# Substitutions in a minibinder against Solitalea DinB

The target was the damage-inducible protein DinB from Solitalea.

Target sequence: MDILHHQYDLVKDSRQVVLHYCSAMTDEHFNVPVNNFGRGSIKTTLLHVCNTYLYWLSQFALNKEETFYQPDDINSVVDLTACFLKADEVVVEFLNAFKDPEEIITGYVSLYETNYDFGVLKLFTHVITHEFHHKGQVMSMGRILGYTPPDADILRF

Starting minibinder sequence: SLTTREQVRKLARQVRDASEADRPAAVQKLADYLRAMIAIVEKYGEGASDIPLQELKDALVPLDILN

The two are predicted to dock like this:
């Protein structure tokens, strides 16, 4: 197993803490917008994380036609877990297809009607650090709603 | 007087043609229009737009990811 697969396992381990934390919330709090933290609610913020994995690693890098998840598809944390299982499959496929972290991938960005060149390591680093950025927002939203956030760092005791 | 599809295409061209500095504002205009049309179609039905509700919703996802 290469180091990037192992690194992603650590990311997933942290995510389980976040999903468990969210599973204790009421449906109202899971869905309510909080202080316009980037993406609206806890639900839509986590969904945005999942869709970002699909966009960059599947549609851009693997050149697949992706169908993205919508807020109406998600009724609970269980549904989000299923979305992240799909994202996990995409990450594994990406890392298996692109073994050289220094390889440059050219992908098409239809919104801008142009190609962009990004390194394999840069794309992977982008999506995992993007998840942790939004993890911080989710933990802050949860605190605002009255739920004490757990320790969701990679190094936990 | 523009159809939903014509207006979306116009706003999408503005995003495509925008400088890096102007691009966030252009993306916001397109996203705001899409959200407005989603609300209209949800209230008045699919006849309010020549773009189906699901396609309007799907178009927002890349805007959210890229901005």
């Amino acid at each position: 197993m290469d180091i990037l697969h192992h690194q992603y396992d650590l990311v997933k381990d942290s995510r389980q803490v976040v999903l468990h934390y969210c599973s204790a919330m009421t449906d109202e709090h899971f869905n309510v917008p909080v202080n316009n933290f980037g993406r609206g609610s806890i639900k839509t913020t986590l969904l945005h994380v999942c869709n970002t994995y699909l966009y960059w690693l599947s549609q851009f890098a693997l050149n697949k036609e992706e169908t993205f998840y919508q807020p109406d598809d998600i009724n609970s944390v269980v549904d989000l877990t299923a979305c992240f299982l799909k994202a996990d499959e995409v990450v594994v496929e990406f890392l298996n297809a692109f073994k050289d972290p220094e390889e440059i991938i050219t992908g098409y960005v239809s919104l801008y009607e142009t190609n962009y060149d990004f390194g394999v390591l840069k794309l992977f680093t982008h999506v995992i650090t993007h998840e942790f950025h939004h993890k911080g927002q989710v933990m802050s939203m949860g605190r605002i709603l009255g739920y004490t956030p757990p320790d969701a760092d990679i190094l936990r005791f | 007087s523009l159809t939903t599809r014509e207006q979306v295409r116009k706003l999408a061209r503005q995003v495509r043609d925008a400088s890096e500095a102007d691009r966030p504002a252009a993306v916001q205009k397109l996203a705001d229009y899409l959200r407005a049309m989603i609300a209209i179609v949800e209230k008045y039905g699919e006849g309010a737009s020549d773009i189906p509700l699901q396609e309007l919703k799907d178009a927002l996802v890349p805007l959210d990811i890229l901005n």

All structures and outcomes described here were computed predictions, not laboratory measurements.

## R to W at position 23 and I to L at position 65

Together, these substitutions seemed to hurt predicted binding severely. In the starting binder, R23 lay against target Y112 and hydrogen-bonded to Y116, while I65 nestled among target N51, T52, Y55 and W56. The variant could not be placed reliably on the target, so its contacts offered no explanation, and neither substitution could be blamed alone.

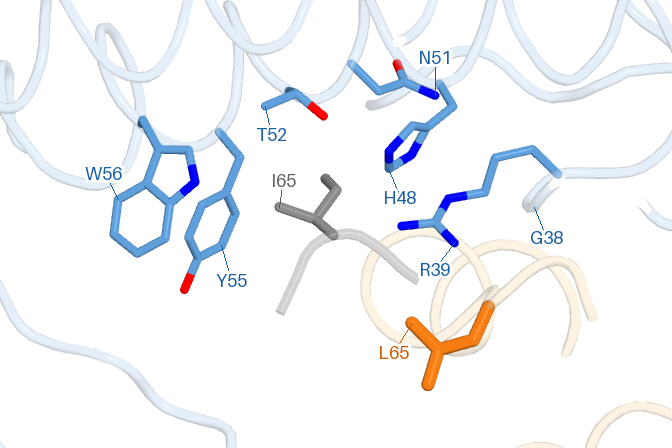
I to L at position 65, overlaid on the earlier pose near target N51, T52, Y55 and W56, with the old side chain gray, the new one orange and target residues blue. Each close-up shows one of several predicted models, with close polar atoms joined by dashes; the text follows the consensus of the predictions, so the two can differ.

## D to E at position 64

The computed verdict on this substitution was neutral. Binder D64 had rested against target R39, forming a salt bridge and a backbone hydrogen bond, and had also hydrogen-bonded to target H48. The longer glutamate kept only the backbone bond, suggesting that the side-chain contacts contributed little. The starting design was retained.

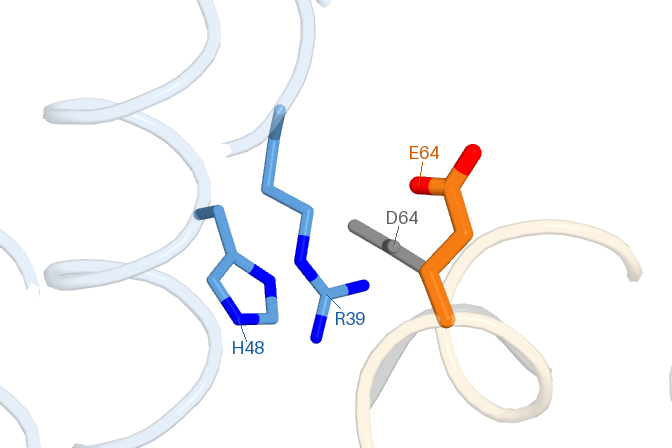
D to E at position 64, beside target R39 and H48.

## R to M at position 23

The predicted interaction with the target suffered in this variant. Methionine, lacking arginine's hydrogen-bonding tip, lost the contacts with target Y112 and Y116 and found no lasting replacement. The binder shifted, and its K57 lost a salt bridge to target D72, so R23 probably helped hold the starting orientation.

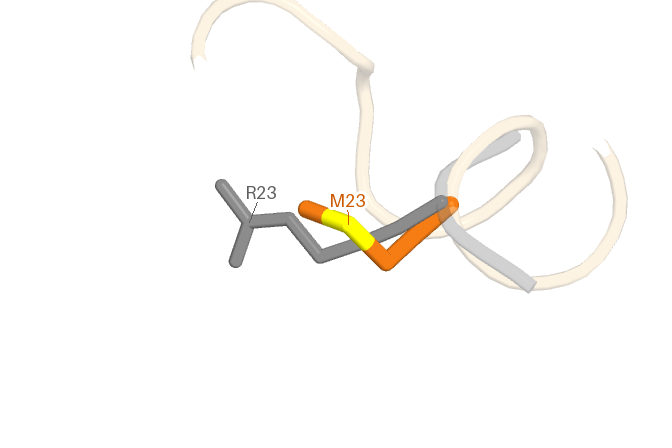
R to M at position 23, with the old binder overlaid on the new pose and no target residue near enough to draw.

## R to M at positions 16 and 23

When both methionines were introduced, the modelled complex was weaker than that of the starting design. In the first helix, binder position 16 exchanged its salt bridge with target E113 for packing against Y112, while M23 again found no stable partner. Binder R9 took over E113 in the shifted pose. Since M23 alone had been unfavorable, the effect of M16 remained unclear.

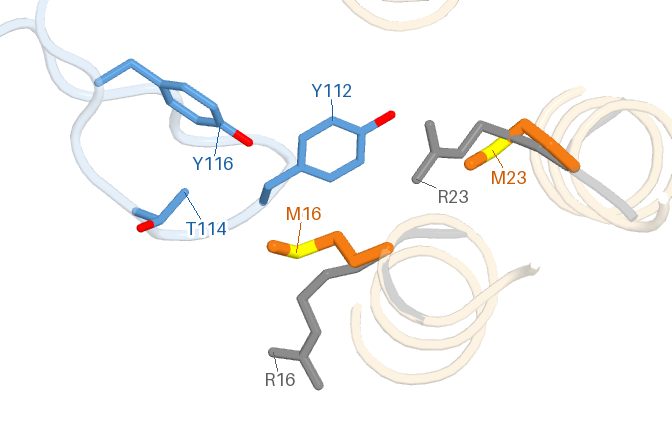
R to M at positions 16 and 23 near target Y112, T114 and Y116, with the old binder overlaid on the new pose.

## D to N at position 58 and I to Q at position 65

This pair appeared to damage predicted binding greatly. Binder position 58 traded a hydrogen bond to target Q70 for bonds to the backbone of E66 and F68. Binder Q65 stayed in the isoleucine's pocket and hydrogen-bonded to target T52 and W56, but lost contact with N51. Burying a polar amide beside aromatic rings may have cost more than those bonds returned, although this variant did not separate the substitutions.

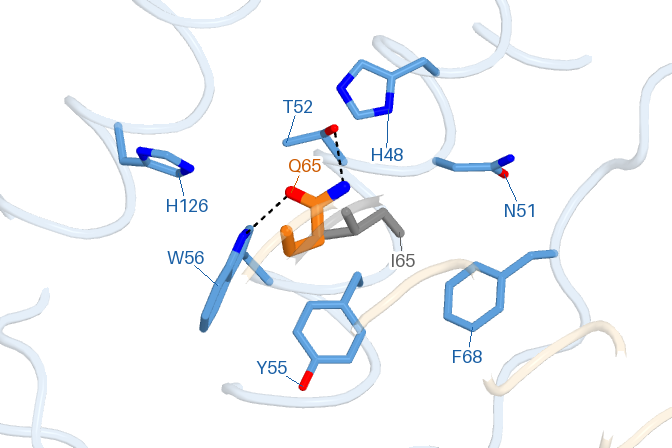
I to Q at position 65, among target N51, T52, Y55 and W56.

## D to E at position 58

Lengthening this acid was judged neutral for predicted binding. Binder E58 only grazed target Q70, to which aspartate had hydrogen-bonded, and binder D64 lost its side-chain contacts with target R39 and H48. These polar contacts therefore looked dispensable, and the starting sequence remained the best design so far.

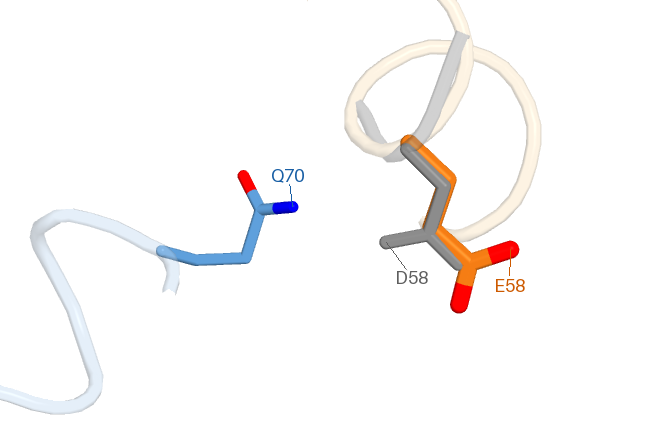
D to E at position 58, beside target Q70.

## D to N at position 58 and D to Q at position 64

The predicted interaction benefited from replacing both acids with amides, and this variant became the best design so far. Binder N58 left target Q70 to hydrogen-bond with the backbone of E66 and F68 and lie against T67, while binder Q64 kept only the backbone bond to target R39. Unlike aspartate, asparagine can donate as well as accept side-chain hydrogen bonds, which plausibly suited the exposed backbone of this loop. This comparison alone could not divide the credit.

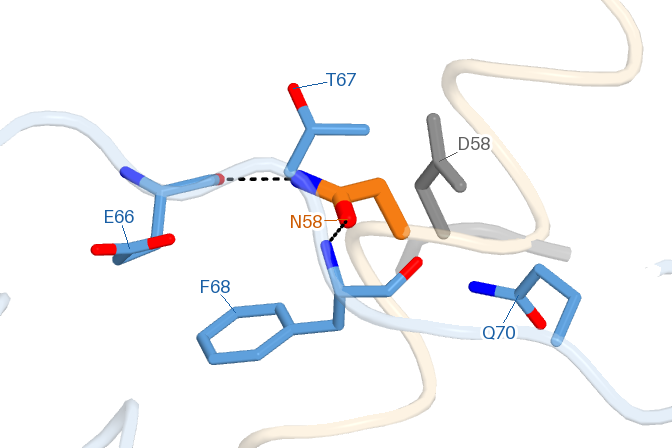
D to N at position 58, against target E66, T67, F68 and Q70.

## L to M at position 63

With this substitution added, the complex was predicted to be tighter, and M63 was carried forward. Both side chains touched target L111, but binder V27 now reached it too. The flexible, unbranched methionine may have let the binder's second and third helices close more snugly around that leucine.

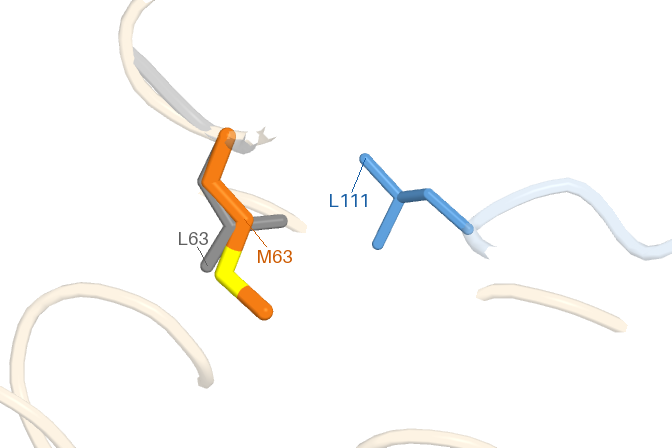
L to M at position 63, beside target L111.

## A to Y at position 59

This substitution seemed to harm predicted binding badly relative to the best design so far. Binder A59 had made no persistent target contact, whereas tyrosine met target S110 and L111 in a different binding pose. The previous arrangement probably had no room for so large a ring.

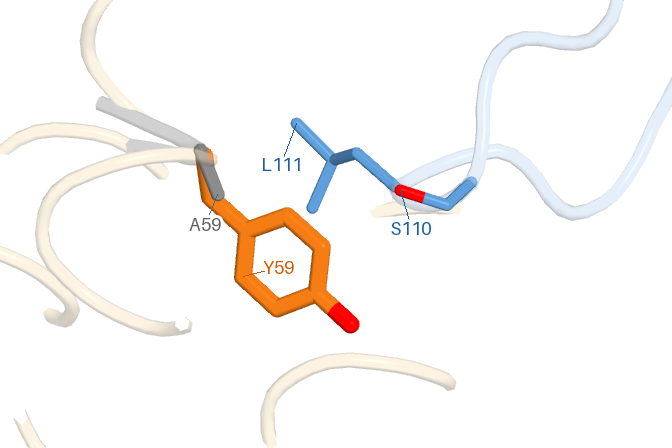
A to Y at position 59 near target S110 and L111, with the old binder overlaid on the new pose.

## Q to D at position 64

Restoring aspartate gave a neutral prediction, and Q64 was kept. In place of glutamine's backbone bond to target R39, binder D64 made only marginal contact with R39 and H48. This indifference pointed to N58 as the likely source of the earlier gain from the paired amides.

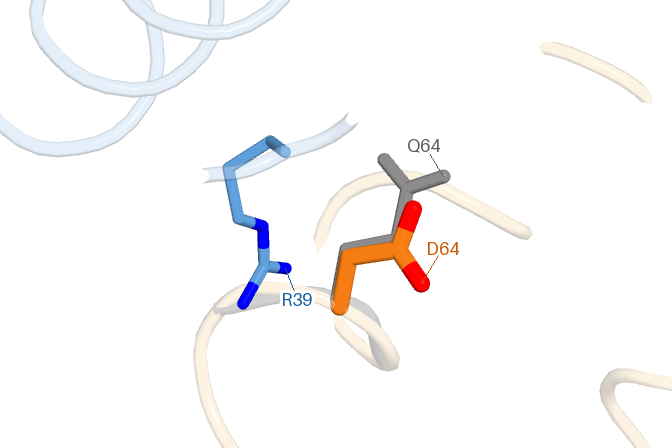
Q to D at position 64, beside target R39.

## N to V at position 58 and L to H at position 66

The modelled interaction suffered heavily from this pair. Binder V58 touched target F68 but could not reproduce asparagine's hydrogen bonds. Binder L66 had been enclosed by target Y55, W56, L111 and Y112, whereas the more polar histidine merely brushed H134 and Q137 in a different pose. Either the lost bonds or the lost hydrophobic anchor could have displaced the binder.

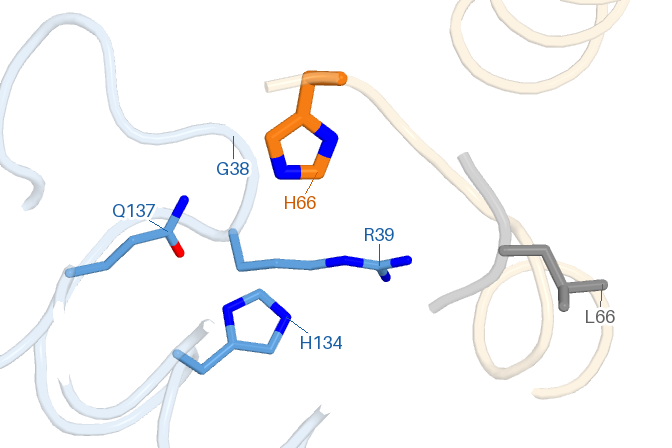
L to H at position 66 near target R39, H134 and Q137, with the old binder overlaid on the new pose.

## K to Y at position 57

When tyrosine replaced this lysine, the predicted complex was weaker. Binder K57 had contacted target Q70 and formed a salt bridge with D72; the uncharged ring lay against Q70 and P71 instead. Binder N58 also lost its bond to the target E66 backbone. These losses apparently outweighed new hydrogen bonds from binder Q54 to target F68 and Q70.

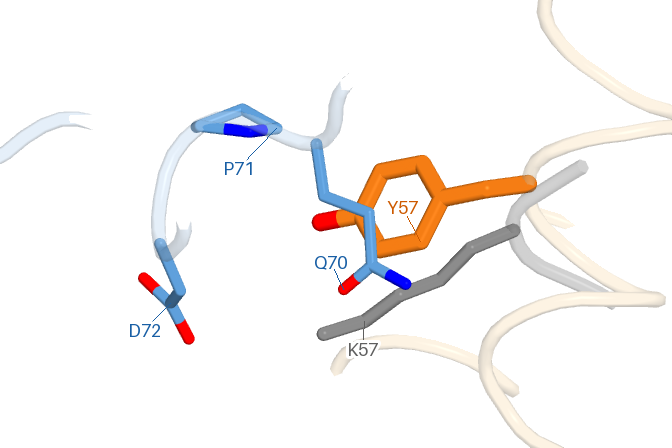
K to Y at position 57, beside target Q70, P71 and D72.

## V to T at position 61

This substitution appeared to reduce predicted binding. Binder T61 preserved valine's packing against target N51 and F68 and even added a hydrogen bond to Q70, so the contacts did not explain the loss. One possibility was the cost of stripping water from a hydroxyl placed beside the phenyl ring.

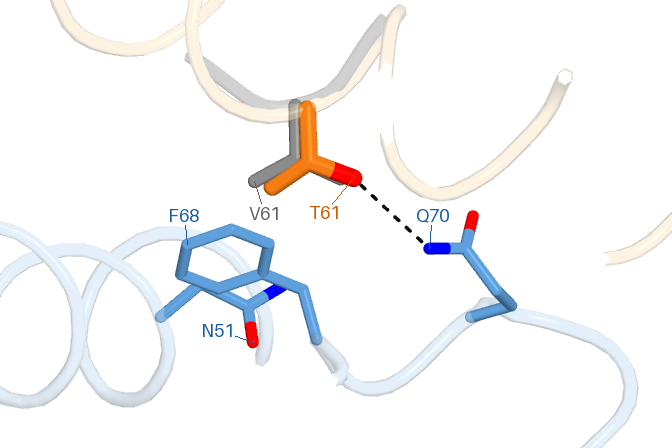
V to T at position 61, among target N51, F68 and Q70.

## V to A at position 27

The computed verdict on trimming this second-helix side chain was a loss. Alanine no longer reached target L111, and the binder's first helix rearranged its contacts, with A12 replacing V15 against that leucine. Valine's bulk had probably helped cover L111 or support the neighboring helices.

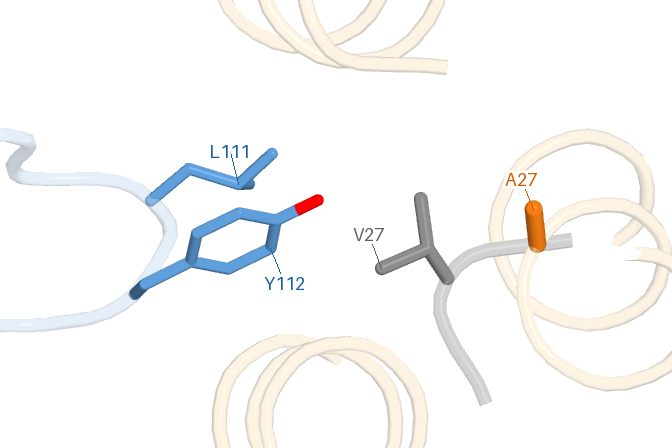
V to A at position 27, near target L111 and Y112.

## P to I at position 62

The predicted interaction benefited from isoleucine, making this variant the best design so far. Binder I62 retained proline's contacts with target Y55 and F68 and also reached L111. Binder R9 and R13 gained salt bridges to target E113 and A12 met target L111, while binder V15, R16 and R23 gave up some packing. Fuller hydrophobic coverage, a more regular helix without proline, or the new salt bridges could each have contributed.

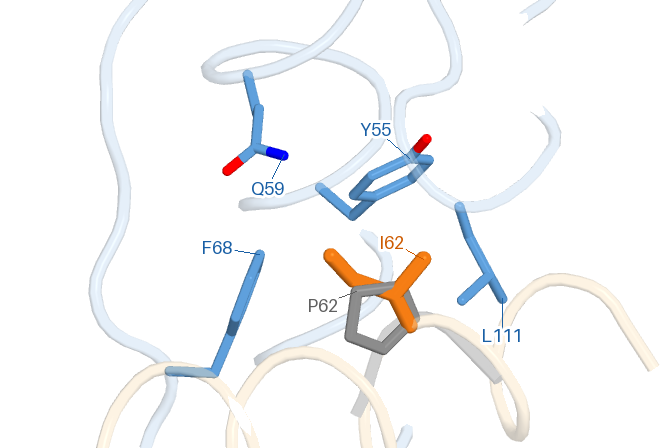
P to I at position 62, among target Y55, Q59, F68 and L111.

## V to M at position 15 and I to L at position 65

With these substitutions, the modelled complex was weaker. Binder M15 lay against target Y112 as valine had. Binder L65 kept target Y55 and W56 but lost N51 and T52, and binder M63 and L66 both slipped off target L111. Leucine's different branching may have fitted the pocket less well, though an effect of M15 could not be excluded.

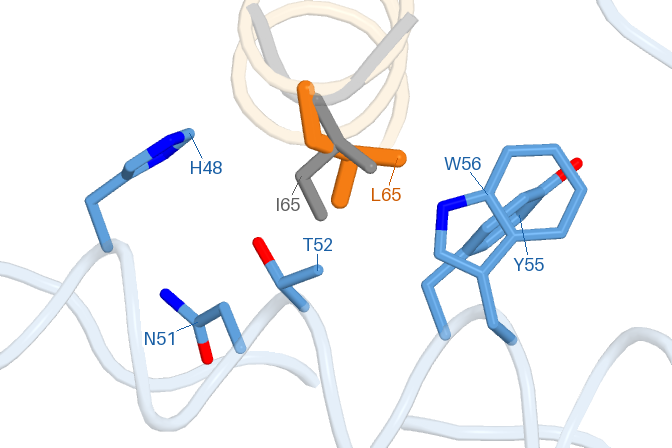
I to L at position 65, near target N51, T52, Y55 and W56.

## Q to D at position 64 alongside I62

In this background, the substitution again seemed not to matter for predicted binding, and it was not adopted. Binder D64 replaced the backbone bond to target R39 with packing and a salt bridge, and hydrogen-bonded to target H48. Even when formed, these contacts brought no evident advantage, perhaps because water competed for the same groups.

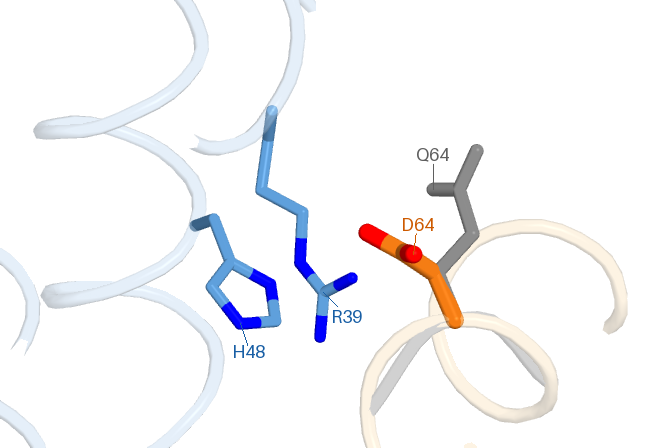
Q to D at position 64, beside target R39 and H48.

## The final design and the preferences of DinB

The best design overall carried D to N at position 58, P to I at position 62, L to M at position 63 and D to Q at position 64. It was predicted to bind far better than the starting design, with a confidently modelled interface.

Final sequence: SLTTREQVRKLARQVRDASEADRPAAVQKLADYLRAMIAIVEKYGEGASDIPLQELKNALVIMQILN

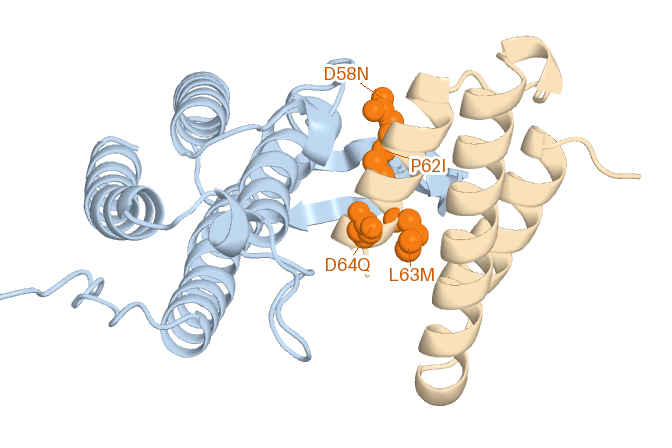
The whole final complex, with the target pale blue, the binder pale orange and the side chains that differ from the start as orange spheres.

The predictions favored a hydrophobic face on the binder's third helix. V61 and I62 covered target F68, I62 and M63 met target L111, I65 filled the pocket of target N51, T52, Y55 and W56, and L66 lay among target W56, V109, L111 and Y112. Around this face, they favored asparagine at position 58 to pair with the target's loop backbone, lysine over tyrosine at 57, and valine over alanine at 27. First-helix arginines engaged target Y112, E113 and T114, while position 64 tolerated aspartate, glutamate or glutamine.

The predictions argued against a bulky ring at binder position 59, a hydroxyl at 61 and, at least in the starting design, the removal of arginine at 23. Polar residues at 65 and 66, and leucine at 65, also looked unfavorable, although each was tested only alongside another substitution. Overall, they favored closely fitted nonpolar packing and hydrogen bonds to the target's backbone, whereas an extra polar contact between side chains was no guarantee of improvement.